The surface that this nanobody covers on a bacterial glyoxalase family protein is made mostly of loops, with neighbouring pieces of helix and strand, and it mixes hydrophobic side chains with charged ones. All structures and binding effects described here are computed predictions, and none has been measured.

Target sequence: MKIDHIALYVKDLEVSKAFYETSFGAKSNELYHNPKTDLHTYFLSFDSGARLEIMWRPNLSERLDKIMNEGLIHLAFSVGSKEAVDALTQKIVNEGYVCFSPPRTTGDGYYESVILDPDGNMVEITI

Starting nanobody: DVQLVESGGGLVQAGGSLRVSCAASGRTSSLLIMGWFRQAPGKEREFVAAIILIYDLTYYADSVKGRFTISRDSAKNTVYLQMNSLKPEDTAVYYCAANRVARNFTNTPKRKADYWGQGTQVTVSS

Modelled complex:
């Protein structure tokens, strides 16, 4: 048993798709459109592991509060080395995205940074 | 759409303090970042301060760090810039800016904000 994918509603499919393609090397399938619900989706694949499904539909409720709520908190990407964590974090910051937490060793011994995706979701970059 | 309206500008003596406000109206729940830029006569617009609304994470230009504080009133969709220890070099029109996407306002080649206010004049006399 494995996680096949995780799904996100996003404000703008093309902005999110471009972010994950450019920053994390995602490869997208063709846009799916459900004409009954007007749901639009992409599946984003990476070198291995679970896929990321990004979704949009009309009349999404905007989240009123993203401050320290219960629920899913971040996605984490393993990039293979401390040097890769540093390099990718700097690349994403140079592209104008927000770094929530710069690369550091955590109290439990992991080396990681946290950046925000276009919708303000935390994305962890780790070894 | 979102509209941004600045207020609180004025004339102040060097060493003094001033607080400017930016009130957001319209579809404000879509905003992720708000901040301040300034433009002195004959100069390019420069970044001053920003706040990531969902995390209250703040960041500042080096020229104002330790003197300026950005904050917000979450109930009123209003962002404040408290400016202390003002210098004549701080004289500028101060613009409120906002983004729906989590991109910082730092000195990138395309320094984009989704929304801009009209600006408020701050003048610091010697």
């Amino acid at each position: 048993m494995k996680i096949d994918h995780i799904a996100l509603y996003v404000k703008d499919l093309e902005v999110s798709k471009a972010f994950y393609e450019t920053s994390f090397g995602a490869k997208s399938n063709e846009l799916y459109h459900n004409p009954k619900t007007d749901l639009h989706t992409y599946f984003l694949s990476f070198d291995s592991g679970a896929r990321l499904e990004i979704m949009w539909r009309p009349n999404l409720s905007e989240r009123l509060d993203k401050i320290m709520n219960e629920g899913l908190i971040h996605l984490a990407f393993s990039v293979g080395s401390k040097e890769a964590v540093d390099a990718l974090t700097q690349k994403i910051v140079n592209e104008g995205y927000v770094c929530f937490s710069p690369p550091r060793t955590t109290g439990d011994g992991y080396y990681e940074s946290v950046i925000l995706d276009p919708d303000g979701n935390m994305v962890e970059i780790t070894i | 759409d979102v509209q941004l309206v600045e207020s609180g500008g004025g004339l102040v003596q060097a060493g003094g303090s001033l607080r400017v406000s930016c009130a957001a109206s319209g579809r404000t729940s879509s905003l992720l970042i708000m901040g301040w830029f300034r433009q002195a006569p004959g100069k390019e617009r420069e970044f001053v301060a920003a706040i990531i609304l969902i995390y209250d994470l703040t960041y500042y230009a080096d020229s104002v760090k330790g003197r300026f504080t950005i904050s917000r009133d979450s109930a009123k969709n209003t962002v404040y810039l408290q400016m202390n220890s003002l210098k004549p070099e701080d004289t500028a029109v101060y613009y409120c800016a906002a983004n729906r996407v989590a991109r910082n306002f730092t000195n990138t080649p395309k320094r984009k904000a989704d929304y801009w206010g009209q600006g408020t004049q701050v003048t610091v006399s010697s």

Numbering is sequential along each chain and follows no antibody scheme. Every mutation is in the binder, whose binding loops are CDR1, CDR2 and CDR3. Each variant is built from and compared with the incumbent, the best design so far.

Q: What do Tyr55Ile in CDR2 and Thr108Tyr in CDR3 do?

A: Predicted affinity is lower, so the starting design stays. Tyr55 lies against target Phe100, Leu116 and Met122 and hydrogen-bonds to the target's Gly120 backbone, a bond isoleucine's side chain cannot make. Thr108 has no steady partner. The variant cannot be placed confidently, so its contacts are unknown.

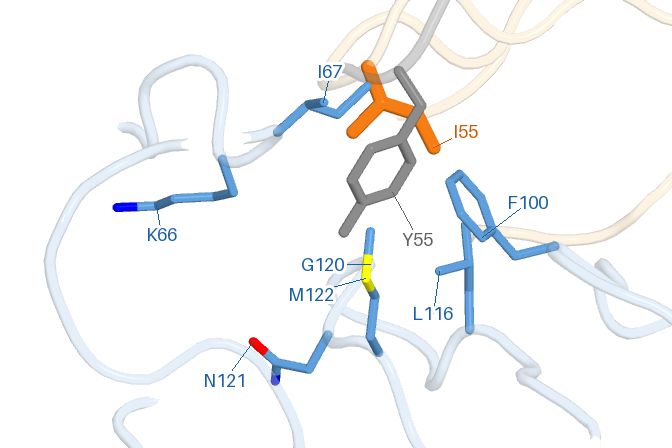
Tyr55Ile near target Phe100, Leu116 and Met122, with the old side chain gray, the new one orange and target residues blue. The close-ups each come from a single predicted structure, whose polar contacts are dashed; the text counts only contacts that most of the models share.

Q: How does Leu32Phe in CDR1 fare with Tyr55Asn?

A: Predicted binding is far weaker, and both are dropped. Leu32 originally touches target Asp119. No reliable pose emerges, but small, polar asparagine is probably a poor cover for the hydrophobic patch under Tyr55.

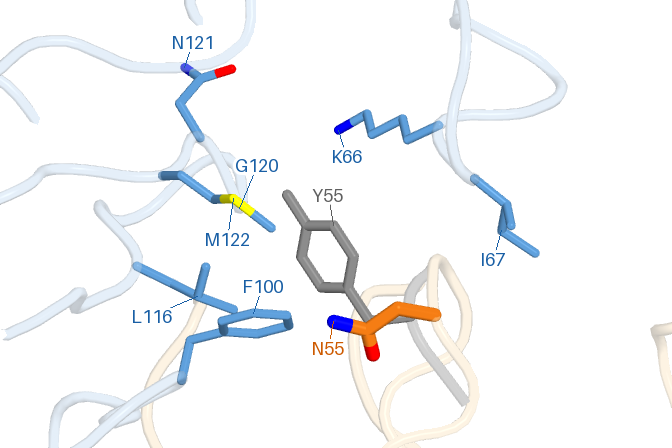
Tyr55Asn, laid onto the incumbent's pose, near target Phe100, Leu116 and Met122.

Q: What about Leu32Tyr with Leu57Tyr in CDR2?

A: Computed binding goes down sharply, and the incumbent stays. Leu32 meets target Asp119, while Leu57 meets target Phe100. Rigid rings may crowd either site, though the variant's placement is too uncertain to tell.

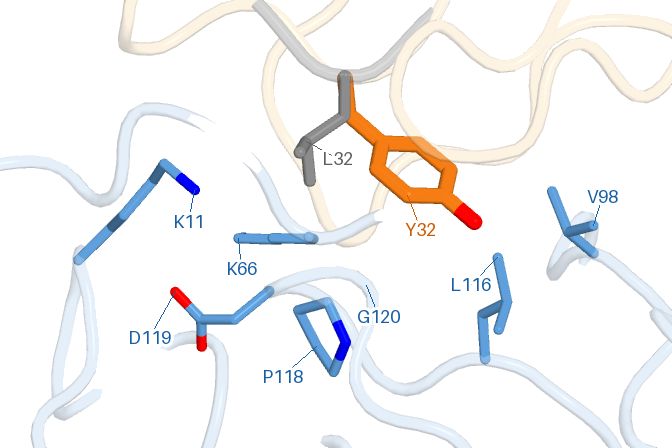
Leu32Tyr, laid onto the incumbent's pose, near target Pro118 and Asp119.

Q: What follows from Tyr55Trp plus Val101Ile in CDR3?

A: Predicted affinity is about the same, so neither is kept. Trp55 preserves tyrosine's packing and hydrogen bond and adds target Ile73. Ile101 retains valine's contact with target Pro118 and adds target Val15. A large aromatic hydrogen-bond donor seems acceptable at 55, but the extra contacts bring no evident gain.

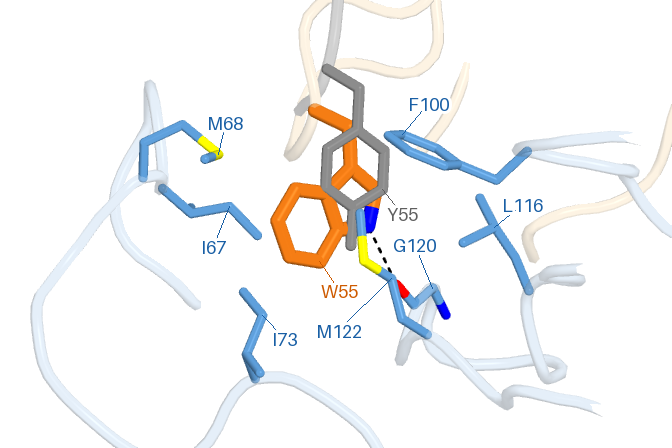
Tyr55Trp among target Ile73, Phe100, Leu116, Gly120 and Met122.

Q: How do the CDR2 neighbours Ile54Leu and Tyr55Ser compare?

A: They are discarded, with much lower predicted affinity. Ile54 originally rests on target Gly120. Serine would probably leave the patch beneath Tyr55 bare, although there is no trustworthy pose to confirm it.

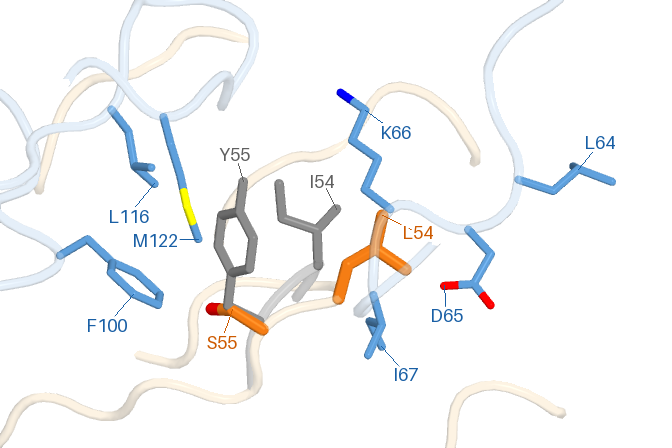
Ile54Leu and Tyr55Ser, laid onto the incumbent's pose, near target Ile67, Phe100 and Leu116.

Q: What happens with Ala102Phe and Asn104Leu in CDR3?

A: Predicted affinity decreases greatly, and neither survives. Ala102 fits against target Leu116, and the backbones of Ala102 and Asn104 hydrogen-bond to those of target Pro118 and Gly96, respectively. The new contacts are uncertain, but so close an approach may leave no room for phenylalanine.

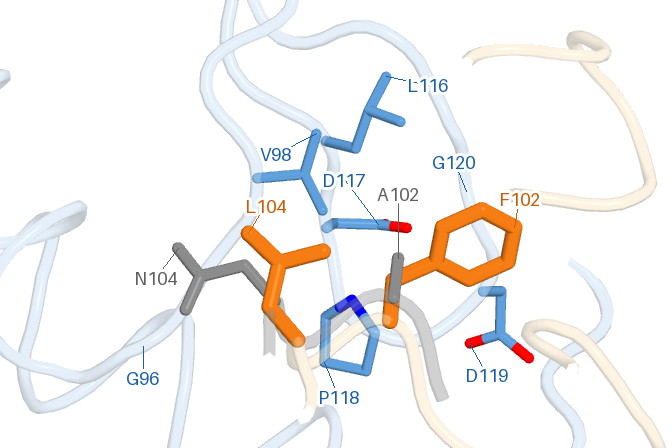
Ala102Phe and Asn104Leu near target Gly96, Leu116 and Pro118.

Q: And Arg103Tyr with Thr108Ser, also in CDR3?

A: Computed binding is essentially unchanged, so the incumbent remains. Tyr103 still leans on target Tyr97 but loses arginine's hydrogen bonds to that residue and the target's Glu95 backbone. Ser108 only grazes target Glu95 and Gly96. The lost bonds may contribute little.

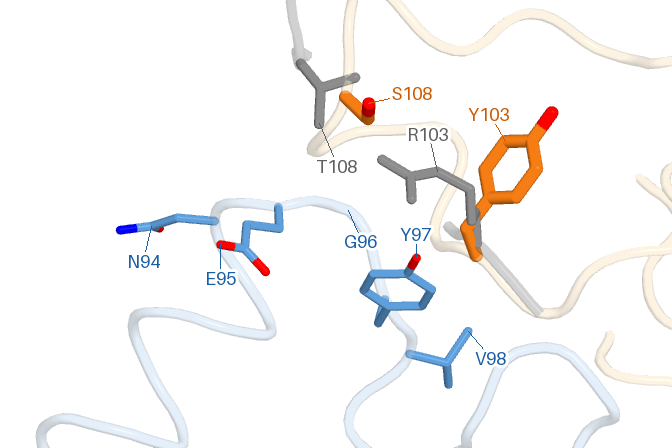
Arg103Tyr and Thr108Ser near target Glu95, Gly96 and Tyr97.

Q: What comes of Ser29Ala in CDR1 with Val101Phe?

A: Predicted binding is stronger, and this becomes the incumbent. Ala29 still touches target Glu62 but loses the hydrogen bond to it. Where valine meets only target Pro118, Phe101 also reaches target Lys11, Asp12 and Val15. Binder Ser30 and Arg100 gain backbone hydrogen bonds to target Lys11. The ring's broader coverage plausibly helps, though it is not tested alone.

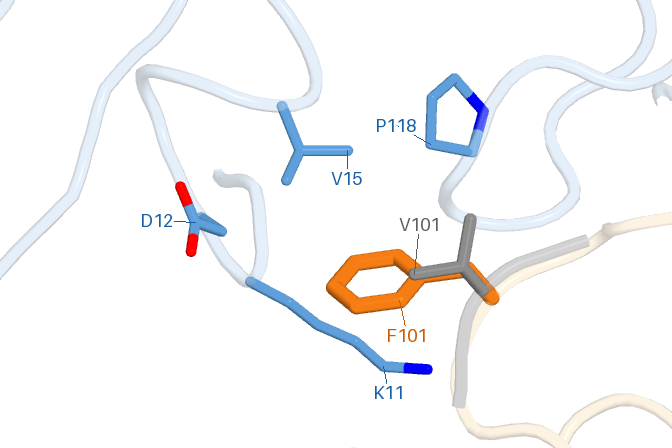
Val101Phe beside target Lys11, Asp12, Val15 and Pro118.

Q: What do Phe101Arg and Arg103Lys do?

A: Computed binding goes down steeply, and both are rejected. Arg101 forms a salt bridge with target Asp12 and keeps target Val15 and Pro118, but target Lys11 loses both the ring's packing and its bond to binder Ser30. Lys103 keeps arginine's contacts and adds target Gly96. An exposed charge pair may be poor compensation for aromatic packing.

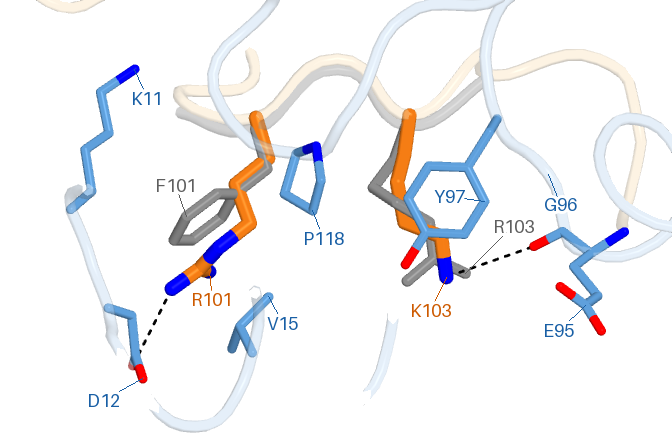
Phe101Arg and Arg103Lys near target Asp12, Glu95 and Tyr97.

Q: How does Phe101Ile fare with Thr108Pro?

A: Predicted affinity is lower, leaving the incumbent in place. Of the ring's partners, Ile101 retains only target Pro118, and binder Ser30 again loses its hydrogen bond. Position 108 skims the target before and after, so reduced coverage at 101 is the likelier cause.

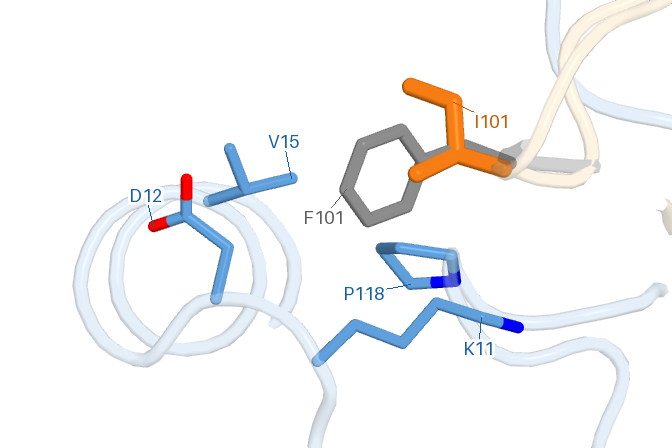
Phe101Ile near target Lys11, Asp12, Val15 and Pro118.

Q: What about Ala29Ser and Ile33Thr in CDR1?

A: Predicted affinity increases, and both carry forward. Ser29 touches target Glu62 as alanine does, without recovering its hydrogen bond. Ile33 brushes target Val98, whereas Thr33 has no steady partner. Binder Asn104 gains contact with target Tyr97, but these small shifts do not clearly explain the result.

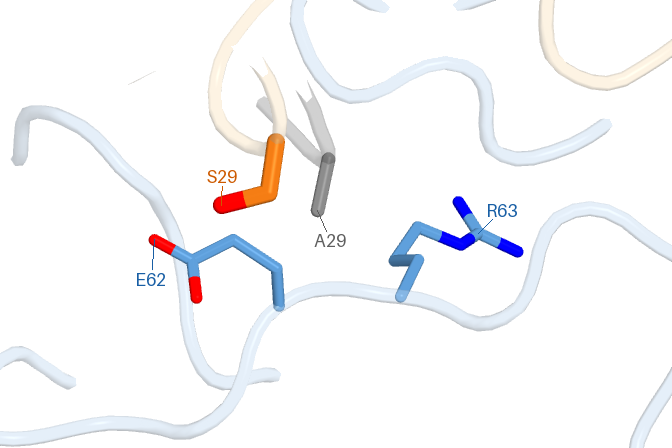
Ala29Ser beside target Glu62 and Arg63.

Q: What results from Tyr55Leu with Phe101Tyr?

A: Predicted binding is much weaker, and neither is retained. Leu55 holds on to target Ile67, Phe100 and Leu116 but loses target Met122 and the bond to target Gly120. Tyr101 loses target Asp12. Hydrophobicity alone seems insufficient at 55, though the added hydroxyl at 101 may also cost something.

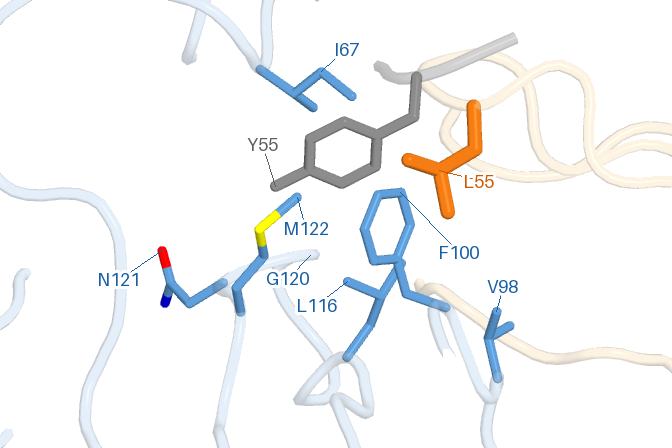
Tyr55Leu near target Ile67, Phe100, Gly120 and Met122.

Q: How does Leu57Met compare, paired with Lys112Pro in CDR3?

A: Computed binding goes up, giving a new incumbent. Met57 keeps leucine's contact with target Phe100 and extends to target Val98, suggesting that a flexible hydrophobic chain suits this spot. Position 112 has no steady contact either way, but proline could help by stiffening the loop.

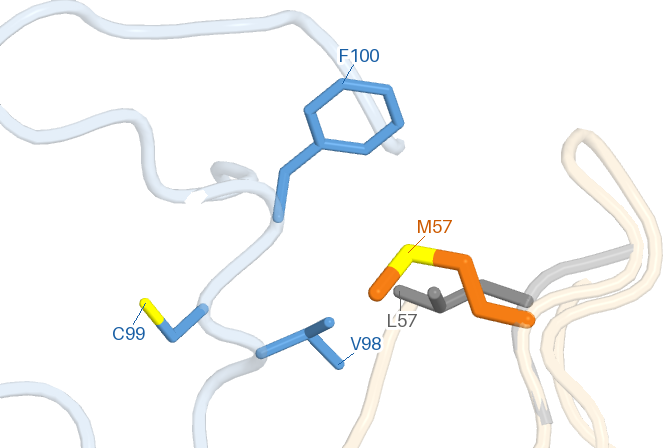
Leu57Met beside target Val98, Cys99 and Phe100.

Q: What do Asn99Asp and Lys110Gly in CDR3 do?

A: Predicted affinity hardly moves, and they are not adopted. Neither position steadily touches the target before or after, which may explain the tolerance, although binder Arg103 loses its packing against target Tyr97.

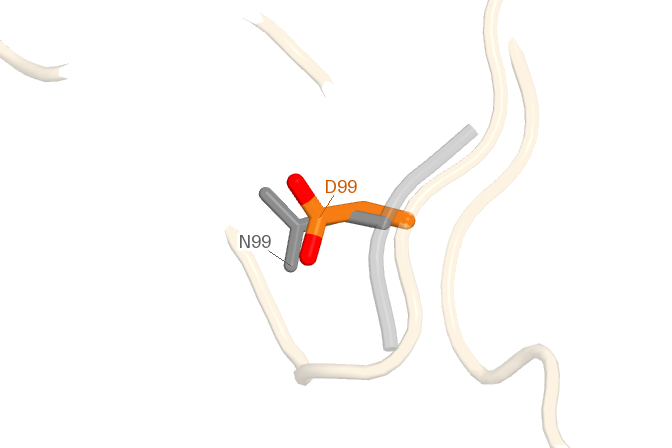
Asn99Asp, with no target residue close enough to draw.

Q: And Tyr59Ala in CDR2 with Lys110Gly?

A: Predicted binding is similar, so the incumbent stands. Tyr59 only grazes target Val98, and neither Ala59 nor Gly110 has a steady partner. Gains elsewhere, including hydrogen bonds to the target's Gly96 and Tyr97 backbones, may offset lost packing against target Asn94 and Tyr97.

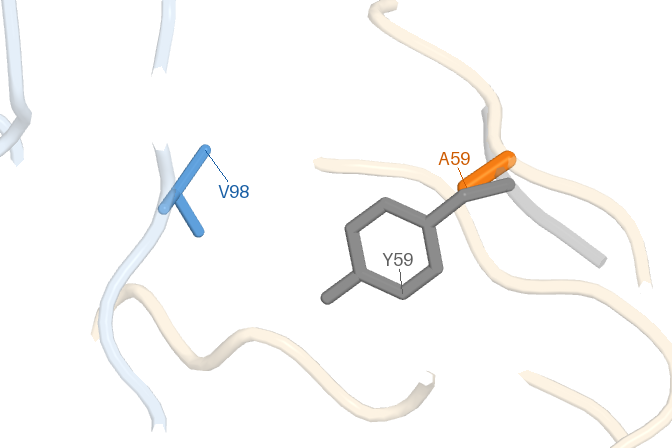
Tyr59Ala near target Val98.

Q: What happens with Leu32Lys and Phe101Ile?

A: Predicted affinity decreases markedly, and both are dropped. Lysine might be expected to pair with target Asp119, leucine's partner, but no dependable pose supports that. Isoleucine probably again sacrifices the ring's reach toward target Lys11 and Asp12.

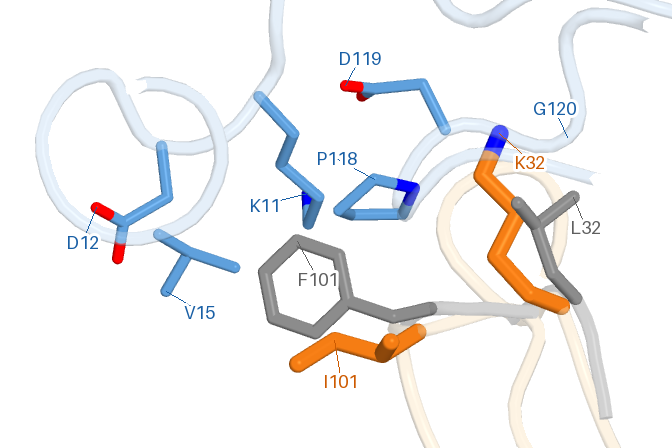
Leu32Lys and Phe101Ile near target Lys11, Pro118 and Asp119.

Q: How does Ser30Tyr in CDR1 fare with Ala102Gly?

A: Far weaker predicted binding rules it out. Tyr30 loses serine's backbone bond to target Lys11, which also parts from binder Arg100 and Phe101. Gly102 gains a backbone bond to target Val98 but gives up packing against target Leu116. Either the disturbance around the lysine or the missing methyl group could be responsible.

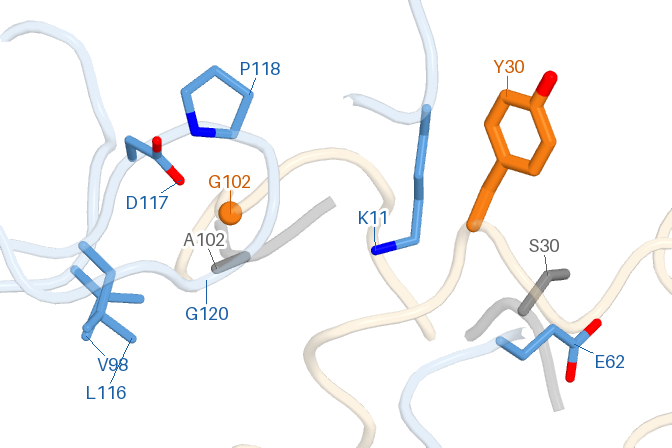
Ser30Tyr and Ala102Gly near target Lys11, Val98 and Leu116.

Q: What follows from Arg100Trp and Arg103His in CDR3?

A: Predicted affinity is much lower, and the incumbent stays. Trp100 preserves the backbone bond to target Lys11. His103 rests against target Gly96 and Tyr97, trading a hydrogen bond with the latter for one with the target's Glu95 backbone. These contacts do not explain the drop, though removing positive charge near an acidic surface might.

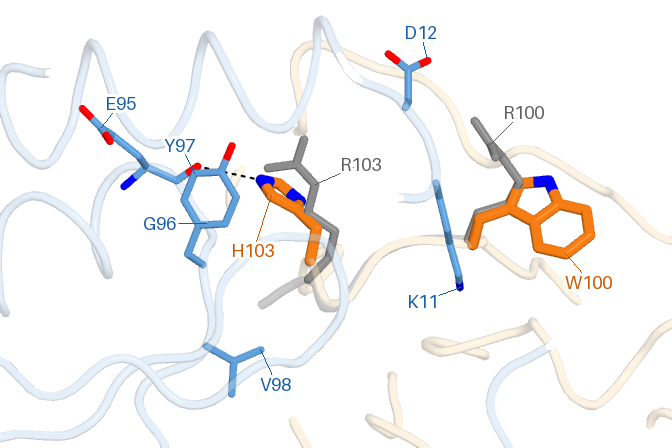
Arg100Trp and Arg103His near target Lys11, Asp12, Glu95 and Tyr97.

The best design overall carries Ile33Thr, Leu57Met, Val101Phe and Lys112Pro. Its predicted affinity is far higher than that of the start, and its interface is modelled with moderate confidence.

Final nanobody: DVQLVESGGGLVQAGGSLRVSCAASGRTSSLLTMGWFRQAPGKEREFVAAIILIYDMTYYADSVKGRFTISRDSAKNTVYLQMNSLKPEDTAVYYCAANRFARNFTNTPKRPADYWGQGTQVTVSS

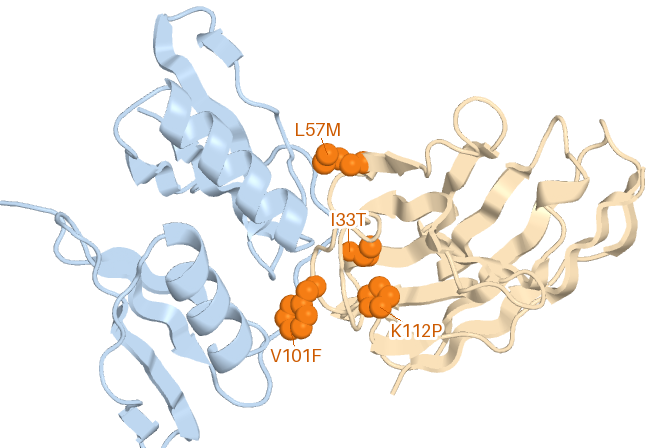
The whole final complex, with the target pale blue, the binder pale orange and side chains that differ from the start as orange spheres.

Because the mutations come in pairs, the preferences at single positions are inferences. The predictions favor two aromatic anchors on the binder. One is tyrosine or tryptophan at 55, covering target Phe100, Leu116 and Met122 while bonding to the target's Gly120 backbone. The other is phenylalanine at 101, spanning target Lys11, Asp12, Val15 and Pro118.

Around these, they favor flexible, hydrophobic Met57 against target Val98 and Phe100, Leu32 beside target Asp119, and compact Ala102 and Asn104 where the two backbones meet. Binder Ser30 and Arg100 hold target Lys11 through backbone bonds, and either arginine or tyrosine at 103 can rest on target Tyr97. The predictions argue against small or aliphatic residues at 55, replacing Phe101, rings or lysine at 32, and either enlarging or removing the side chain of Ala102.